# A minibinder against a Bacillota zinc-finger protein

The target is a transcription factor zinc-finger domain-containing protein from Bacillota.

Target sequence: MVFCPFCEGQGLICKADIVGKNIQIYICEECDSMWKTPKIEKENCYGFGDFMKEIGLKGLWSELQNVERL

Starting binder: PPSLKAKVLSIDPKNGILEVEINGKRVTLTFDPNKLHPPQQQLLDLKSGDEVRVTIWKGKDGKPVVSIRSPDAPPYQQ

Modelled complex:
């Protein structure tokens, strides 16, 4: 199990694939913090909604597939 | 903590004020614009009419911390 550094030890990090893209992300199931790599640090975090919108998507969890806790 | 379904009514990022509609009621949330954690930076991109889920935590200084999640984010995991 990998814990999110931002949500007081409450969130678990999942890996997920973006539907229709060849992109895998890592996302906190409690606060929507996300990472582009499995190196989960405070310094390399993105906002899930903002990232998805930048790649032309809506920023919805339904736009993810194969969601699995690490 | 549980997340709440919210519709963004307005945001003032300079003063750290977010107005939302939760369950048909106008709610004013505050945040510190100078102390945003990376997951909170999504607050800066909100627009009126956006539908989101919000999570409110008690921060280390006792002040509320607001996080923004996708509108279809899981309601809670425990």
């Amino acid at each position: 199990m990998v814990f999110c550094p931002f949500c007081e030890g409450q969130g678990l990090i999942c890996k997920a694939d973006i539907v229709g893209k060849n992109i895998q992300i890592y996302i906190c199931e409690e606060c929507d913090s996300m990472w582009k790599t499995p190196k989960i640090e405070k310094e390399n975090c993105y906002g899930f909604g903002d990232f998805m919108k930048e790649i032309g998507l809506k920023g919805l969890w339904s736009e993810l597939q194969n969601v699995e806790r690490l | 903590p549980p997340s709440l379904k919210a519709k963004v009514l307005s945001i003032d990022p300079k003063n750290g004020i977010l107005e939302v509609e939760i369950n048909g009621k106008r709610v004013t949330l505050t945040f510190d614009p100078n102390k945003l954690h990376p997951p909170q930076q999504q607050l800066l991109d909100l627009k009126s009419g956006d539908e989101v889920r919000v999570t409110i935590w008690k921060g280390k200084d006792g002040k509320p911390v607001v996080s923004i999640r996708s509108p279809d984010a899981p309601p809670y995991q425990q």

All structures and binding effects described here come from computation, not experiment.

## The fifth strand and the tail

The first variant, with glutamate in place of the binder's Arg69, is predicted to bind more weakly than the starting design. The arginine forms a salt bridge with target Asp32 and hydrogen-bonds to the backbone of target Glu29 and Glu30. The variant has no reliable pose, but glutamate is probably repelled by this acidic patch. The starting design remains the current lead.

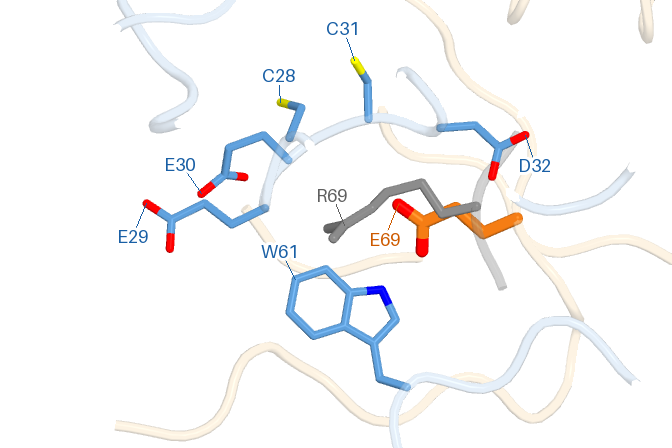
Glutamate in place of binder Arg69 near target Glu29, Glu30 and Asp32, with the old side chain gray, the new one orange and target residues blue. Here and below, any dashes link polar atoms that lie close in one sampled model; the description keeps to bonds found in a majority of the models.

Serine in place of Ala73, with glycine in place of Gln77, also weakens predicted binding. The alanine only grazes the target, while the glutamine rests against target Glu29. With the variant's placement uncertain, losing that contact or loosening the binder's tail are only possible explanations.

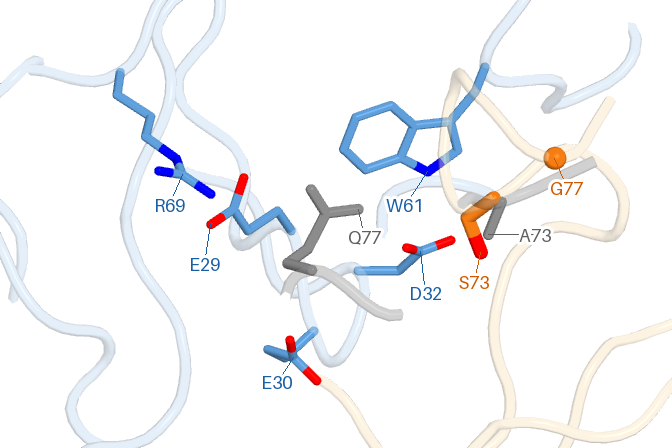
Serine in place of Ala73 and glycine in place of Gln77, laid onto the earlier pose near target Glu29, Asp32 and Trp61.

The next variant has valine in place of Pro1, histidine in place of Gln42 and glutamate in place of Asp72, and is predicted to bind more weakly. Binder Asp72 lies against target Leu60 and Trp61 and hydrogen-bonds to target Trp61 and Ser62. A longer acid might overshoot these partners, but no dependable pose emerges and the other mutations could contribute.

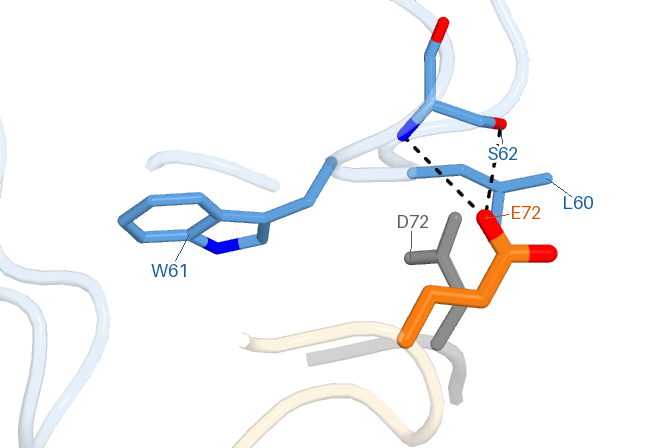
Glutamate in place of binder Asp72, beside target Leu60, Trp61 and Ser62.

With isoleucine in place of Pro71, predicted binding is again weaker. The proline sits against target Leu60, and the variant cannot be placed with confidence. Since isoleucine is also nonpolar, the ring's shape or its restraint on the backbone may be what matters.

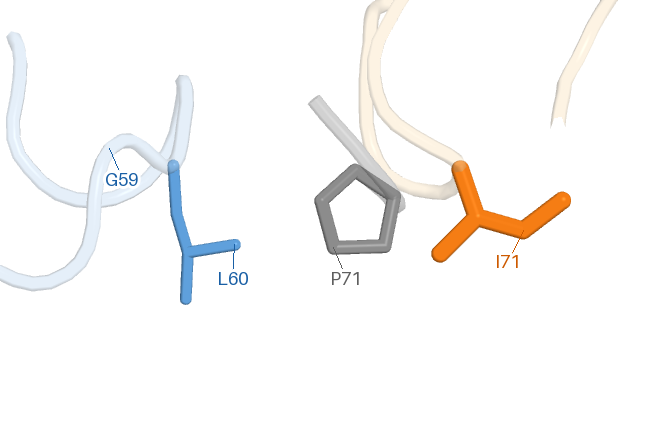
Isoleucine in place of binder Pro71, beside target Gly59 and Leu60.

Combining asparagine in place of Gln41, valine in place of Pro71 and glycine in place of Asp72 gives a variant expected to bind more weakly. Binder Gln41 has no persistent contact, so suspicion falls on the loss of the proline ring and the aspartate's hydrogen bonds, though there is no trustworthy pose to check. None of the mutations so far is kept.

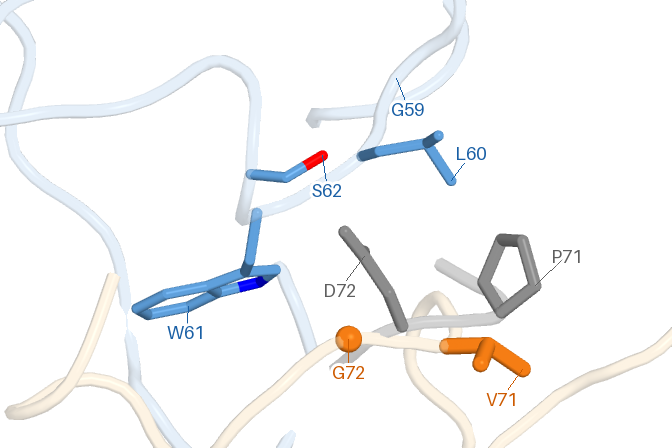
Valine in place of Pro71 and glycine in place of Asp72, beside target Gly59 through Ser62.

## The helix and the strand faces

Histidine in place of Asp45, together with glutamine in place of Lys60, is predicted to tighten binding, and this variant becomes the current lead. Binder Asp45 sits near the like charge of target Asp50, whereas histidine hydrogen-bonds to that residue. The new glutamine only brushes target Glu8, so relief of repulsion is the likelier explanation, although neither mutation is tested alone.

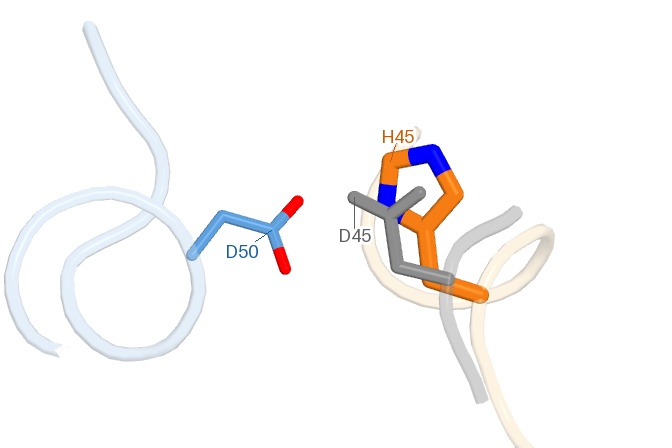
Histidine in place of binder Asp45, beside target Asp50.

A variant with valine in place of Leu44 and alanine in place of Ser67 is predicted to bind more tightly still, and both mutations are carried forward. Neither residue at position 44 makes a lasting contact. The serine hardly reaches target Cys31, while alanine settles against it, and a methyl group plausibly suits cysteine better than a hydroxyl does. Contacts along the binder's helix also shift, so the cause is not isolated.

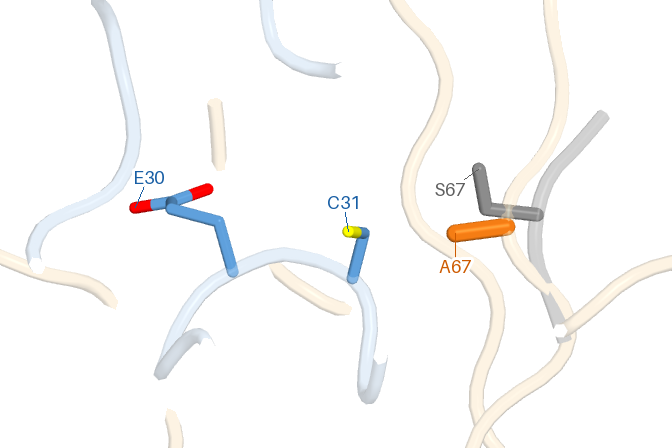
Alanine in place of binder Ser67, beside target Glu30 and Cys31.

Tryptophan in place of Gln41, glutamate in place of Gln60 and methionine in place of Arg69 together weaken predicted binding and are dropped. Methionine still lies along target Glu30 through Asp32, but lacks arginine's salt bridge and hydrogen bonds. The glutamate brings a like charge near target Glu8. These costs apparently outweigh the tryptophan's new contact with target Gly47.

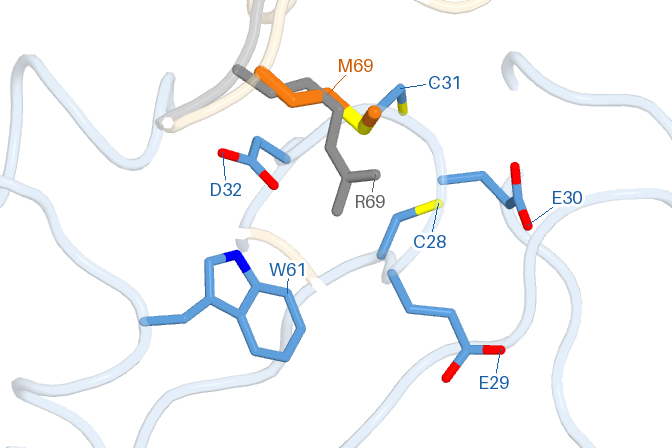
Methionine in place of binder Arg69, beside target Glu29 through Asp32.

With glycine in place of Pro1, valine in place of Gln42 and valine in place of Trp57, the binder is predicted to bind more tightly and becomes the current lead. The glycine backbone hydrogen-bonds to target Glu30. Binder Val42 fits against Gly49 and Lys53 on the target's helix, which glutamine only skims. Binder Val57 touches target Cys7 but here lacks tryptophan's contact with target Cys31. Any of these mutations may contribute.

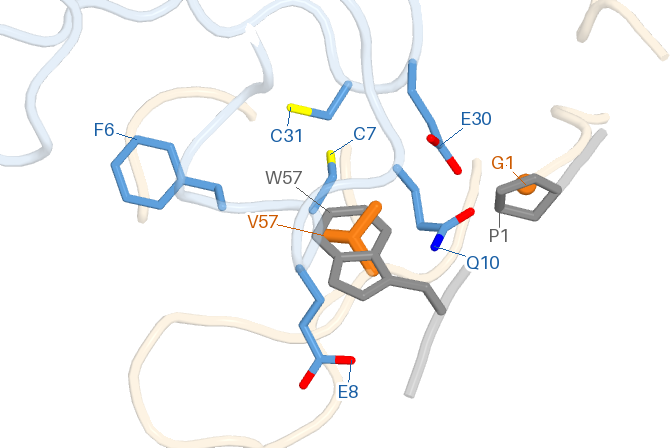
Valine in place of Trp57 and glycine in place of Pro1, with target Phe6, Cys7, Glu30 and Cys31.

## Around target Asp32 and Trp61

The variant carrying isoleucine in place of Ala73 and tyrosine in place of Gln77 is predicted to bind far more weakly. In the current lead, the alanine grazes target Asp32 and Trp61, and the glutamine grazes the target's own Arg69. Such light contacts do not explain so large a loss. Crowding is possible, but the pose is unresolved.

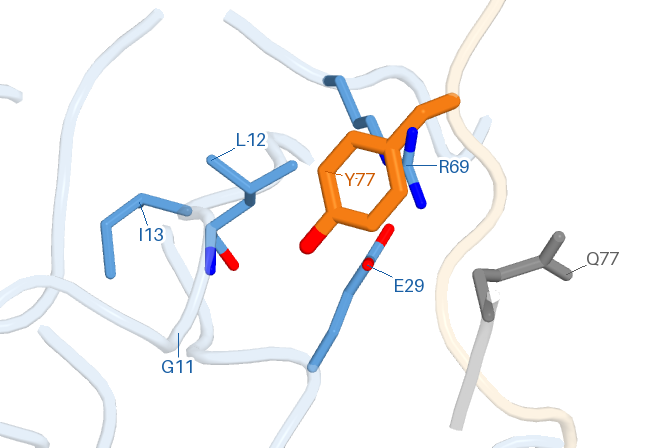
Tyrosine in place of binder Gln77, laid onto the earlier pose near target Ile13, Glu29 and Arg69.

Phenylalanine in place of Pro38, glutamate in place of Lys58 and threonine in place of Arg69 also make predicted binding much weaker. No reliable complex emerges, and each mutation is suspect. The proline rests on target Cys45 and Tyr46, the lysine's position faces acidic target Glu8, and threonine cannot reproduce the salt bridge to target Asp32.

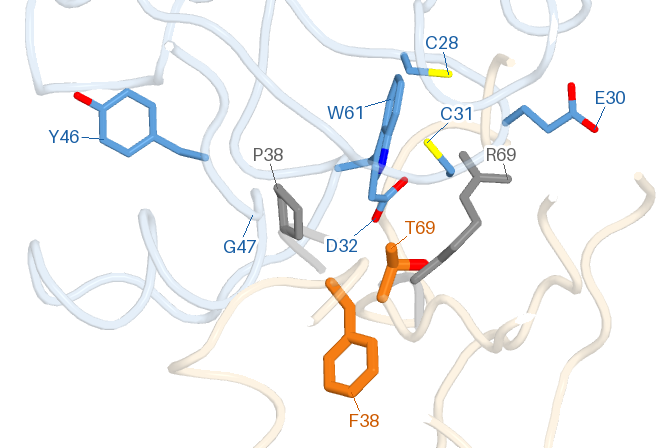
Threonine in place of binder Arg69 and phenylalanine in place of Pro38, laid onto the earlier pose near target Asp32, Tyr46 and Gly47.

Glutamate in place of Ser70, on its own, is predicted to weaken binding sharply. The serine hydrogen-bonds to target Asp32 and to the backbone of target Gly59. The variant's pose is uncertain, but a longer, negative side chain probably fits poorly beside that aspartate. The current lead stays unchanged through these variants.

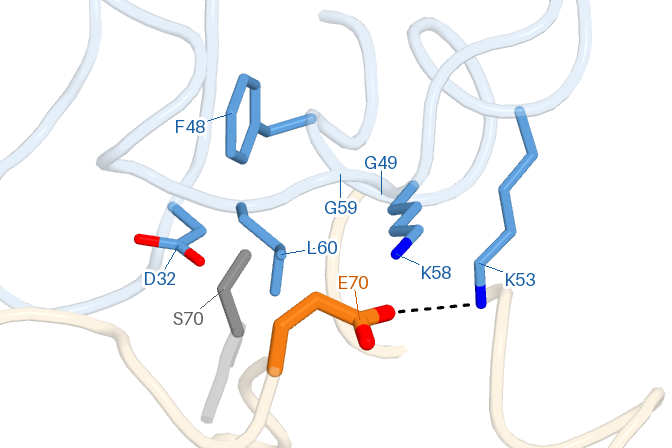
Glutamate in place of binder Ser70, among target Asp32, Phe48, Gly59 and Leu60.

## The helix and the fourth strand

Lysine in place of Gln41 is predicted to tighten binding and is kept. Both side chains lie against target Asp50, and lysine gives up a hydrogen bond to the backbone of target Gly47. The contacts alone do not explain the gain. Attraction to the aspartate is plausible, though no salt bridge appears.

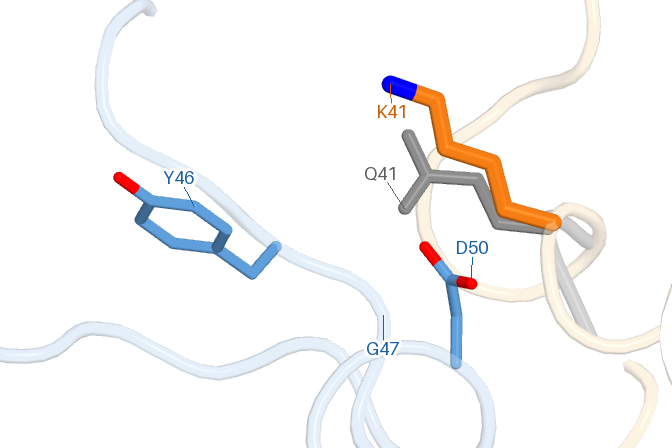
Lysine in place of binder Gln41, near target Tyr46, Gly47 and Asp50.

A variant with glutamate in place of His37 and alanine in place of Pro39 is predicted to bind more tightly and becomes the current lead. Both new residues touch the target only lightly. Elsewhere, binder Pro38 gains a backbone hydrogen bond with target Gly47 and leaves target Phe6, while binder Val42 and Val57 reach target Asp50 and Phe6, respectively. The benefit may be indirect, through a reseating of the helix.

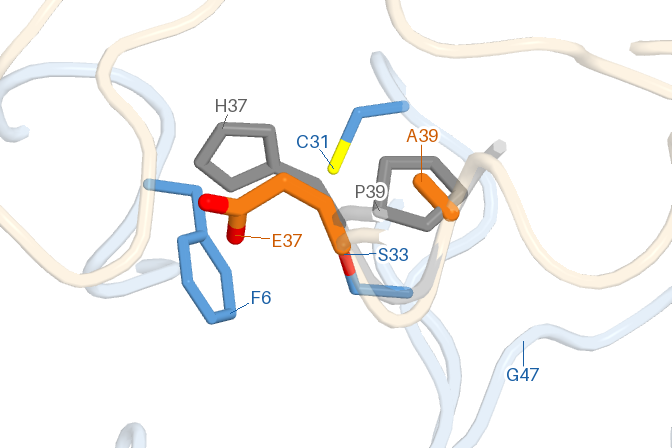
Glutamate in place of His37 and alanine in place of Pro39, near target Phe6, Cys31, Ser33 and Gly47.

Valine in place of Lys58 leaves predicted binding about the same and is not adopted. It retains the backbone hydrogen bond with target Phe6 and the packing against target Glu8, but loses the salt bridge to the latter. That bridge therefore seems dispensable.

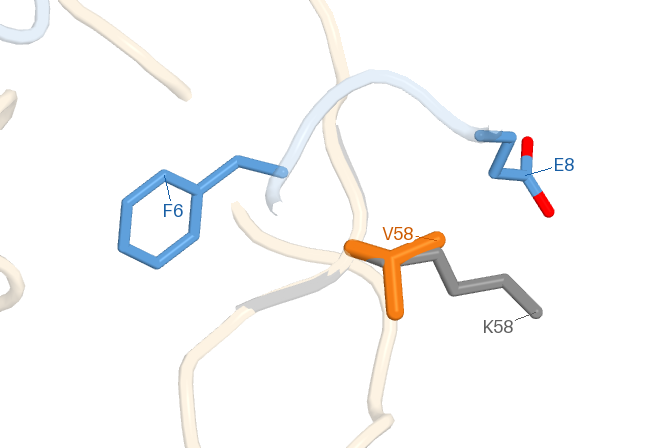
Valine in place of binder Lys58, beside target Phe6 and Glu8.

With glutamine in place of Glu37, proline in place of Val44 and glutamate in place of Val57, the binder is predicted to bind far more weakly, so these mutations are discarded. Position 57 loses its packing against target Phe6 and Cys31, and binder Pro38 loses its hydrogen bond to target Gly47. A charge probably suits that nonpolar patch poorly, and proline may distort the helix, but the effects cannot be separated.

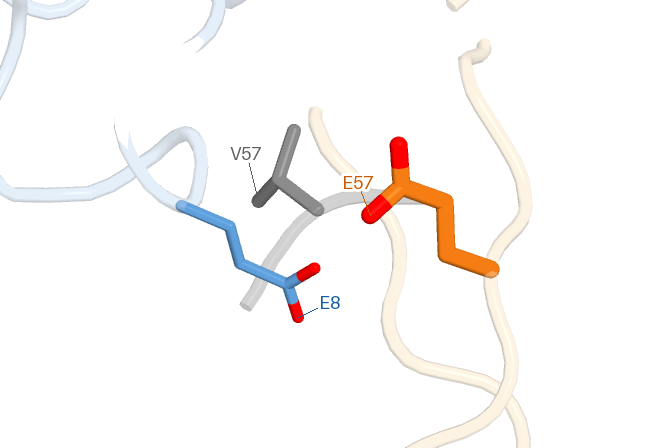
Glutamate in place of binder Val57 near target Glu8, with the old binder laid onto the new pose.

## The whole interface

The best design overall is the variant that introduces Glu37 and Ala39, which also carries Gly1, Lys41, Val42, Val44, His45, Val57, Gln60 and Ala67. It is predicted to bind far more tightly than the starting design, through a confidently modelled interface.

Final binder: GPSLKAKVLSIDPKNGILEVEINGKRVTLTFDPNKLEPAQKVLVHLKSGDEVRVTIVKGQDGKPVVAIRSPDAPPYQQ

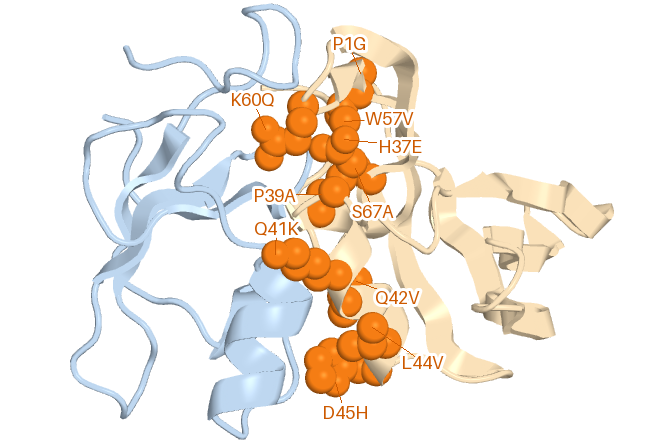
The final complex, with the target pale blue, the binder pale orange and side chains that differ from the start as orange spheres.

The predictions favor preserving the binder's segment from 69 to 72: arginine for the target's acidic Glu29 to Asp32 stretch, a small hydrogen-bonding serine beside target Asp32, proline against target Leu60, and probably a short acid for target Trp61 and Ser62. Around target Asp50, they favor lysine at binder position 41 and, on the evidence of combined mutations, valine at 42 and a hydrogen-bonding histidine at 45. Small nonpolar side chains at binder positions 57 and 67 appear to suit the patch formed by target Phe6 and Cys31, while binder Pro38 covers target Cys45 and Tyr46. Binder position 58 accepts lysine or valine.

The predictions disfavor acids at binder positions 69 and 70. Less certainly, they also disfavor acids at 45, 57, 58 and 60, proline at 44 within the helix, and bulky side chains at 73 and 77.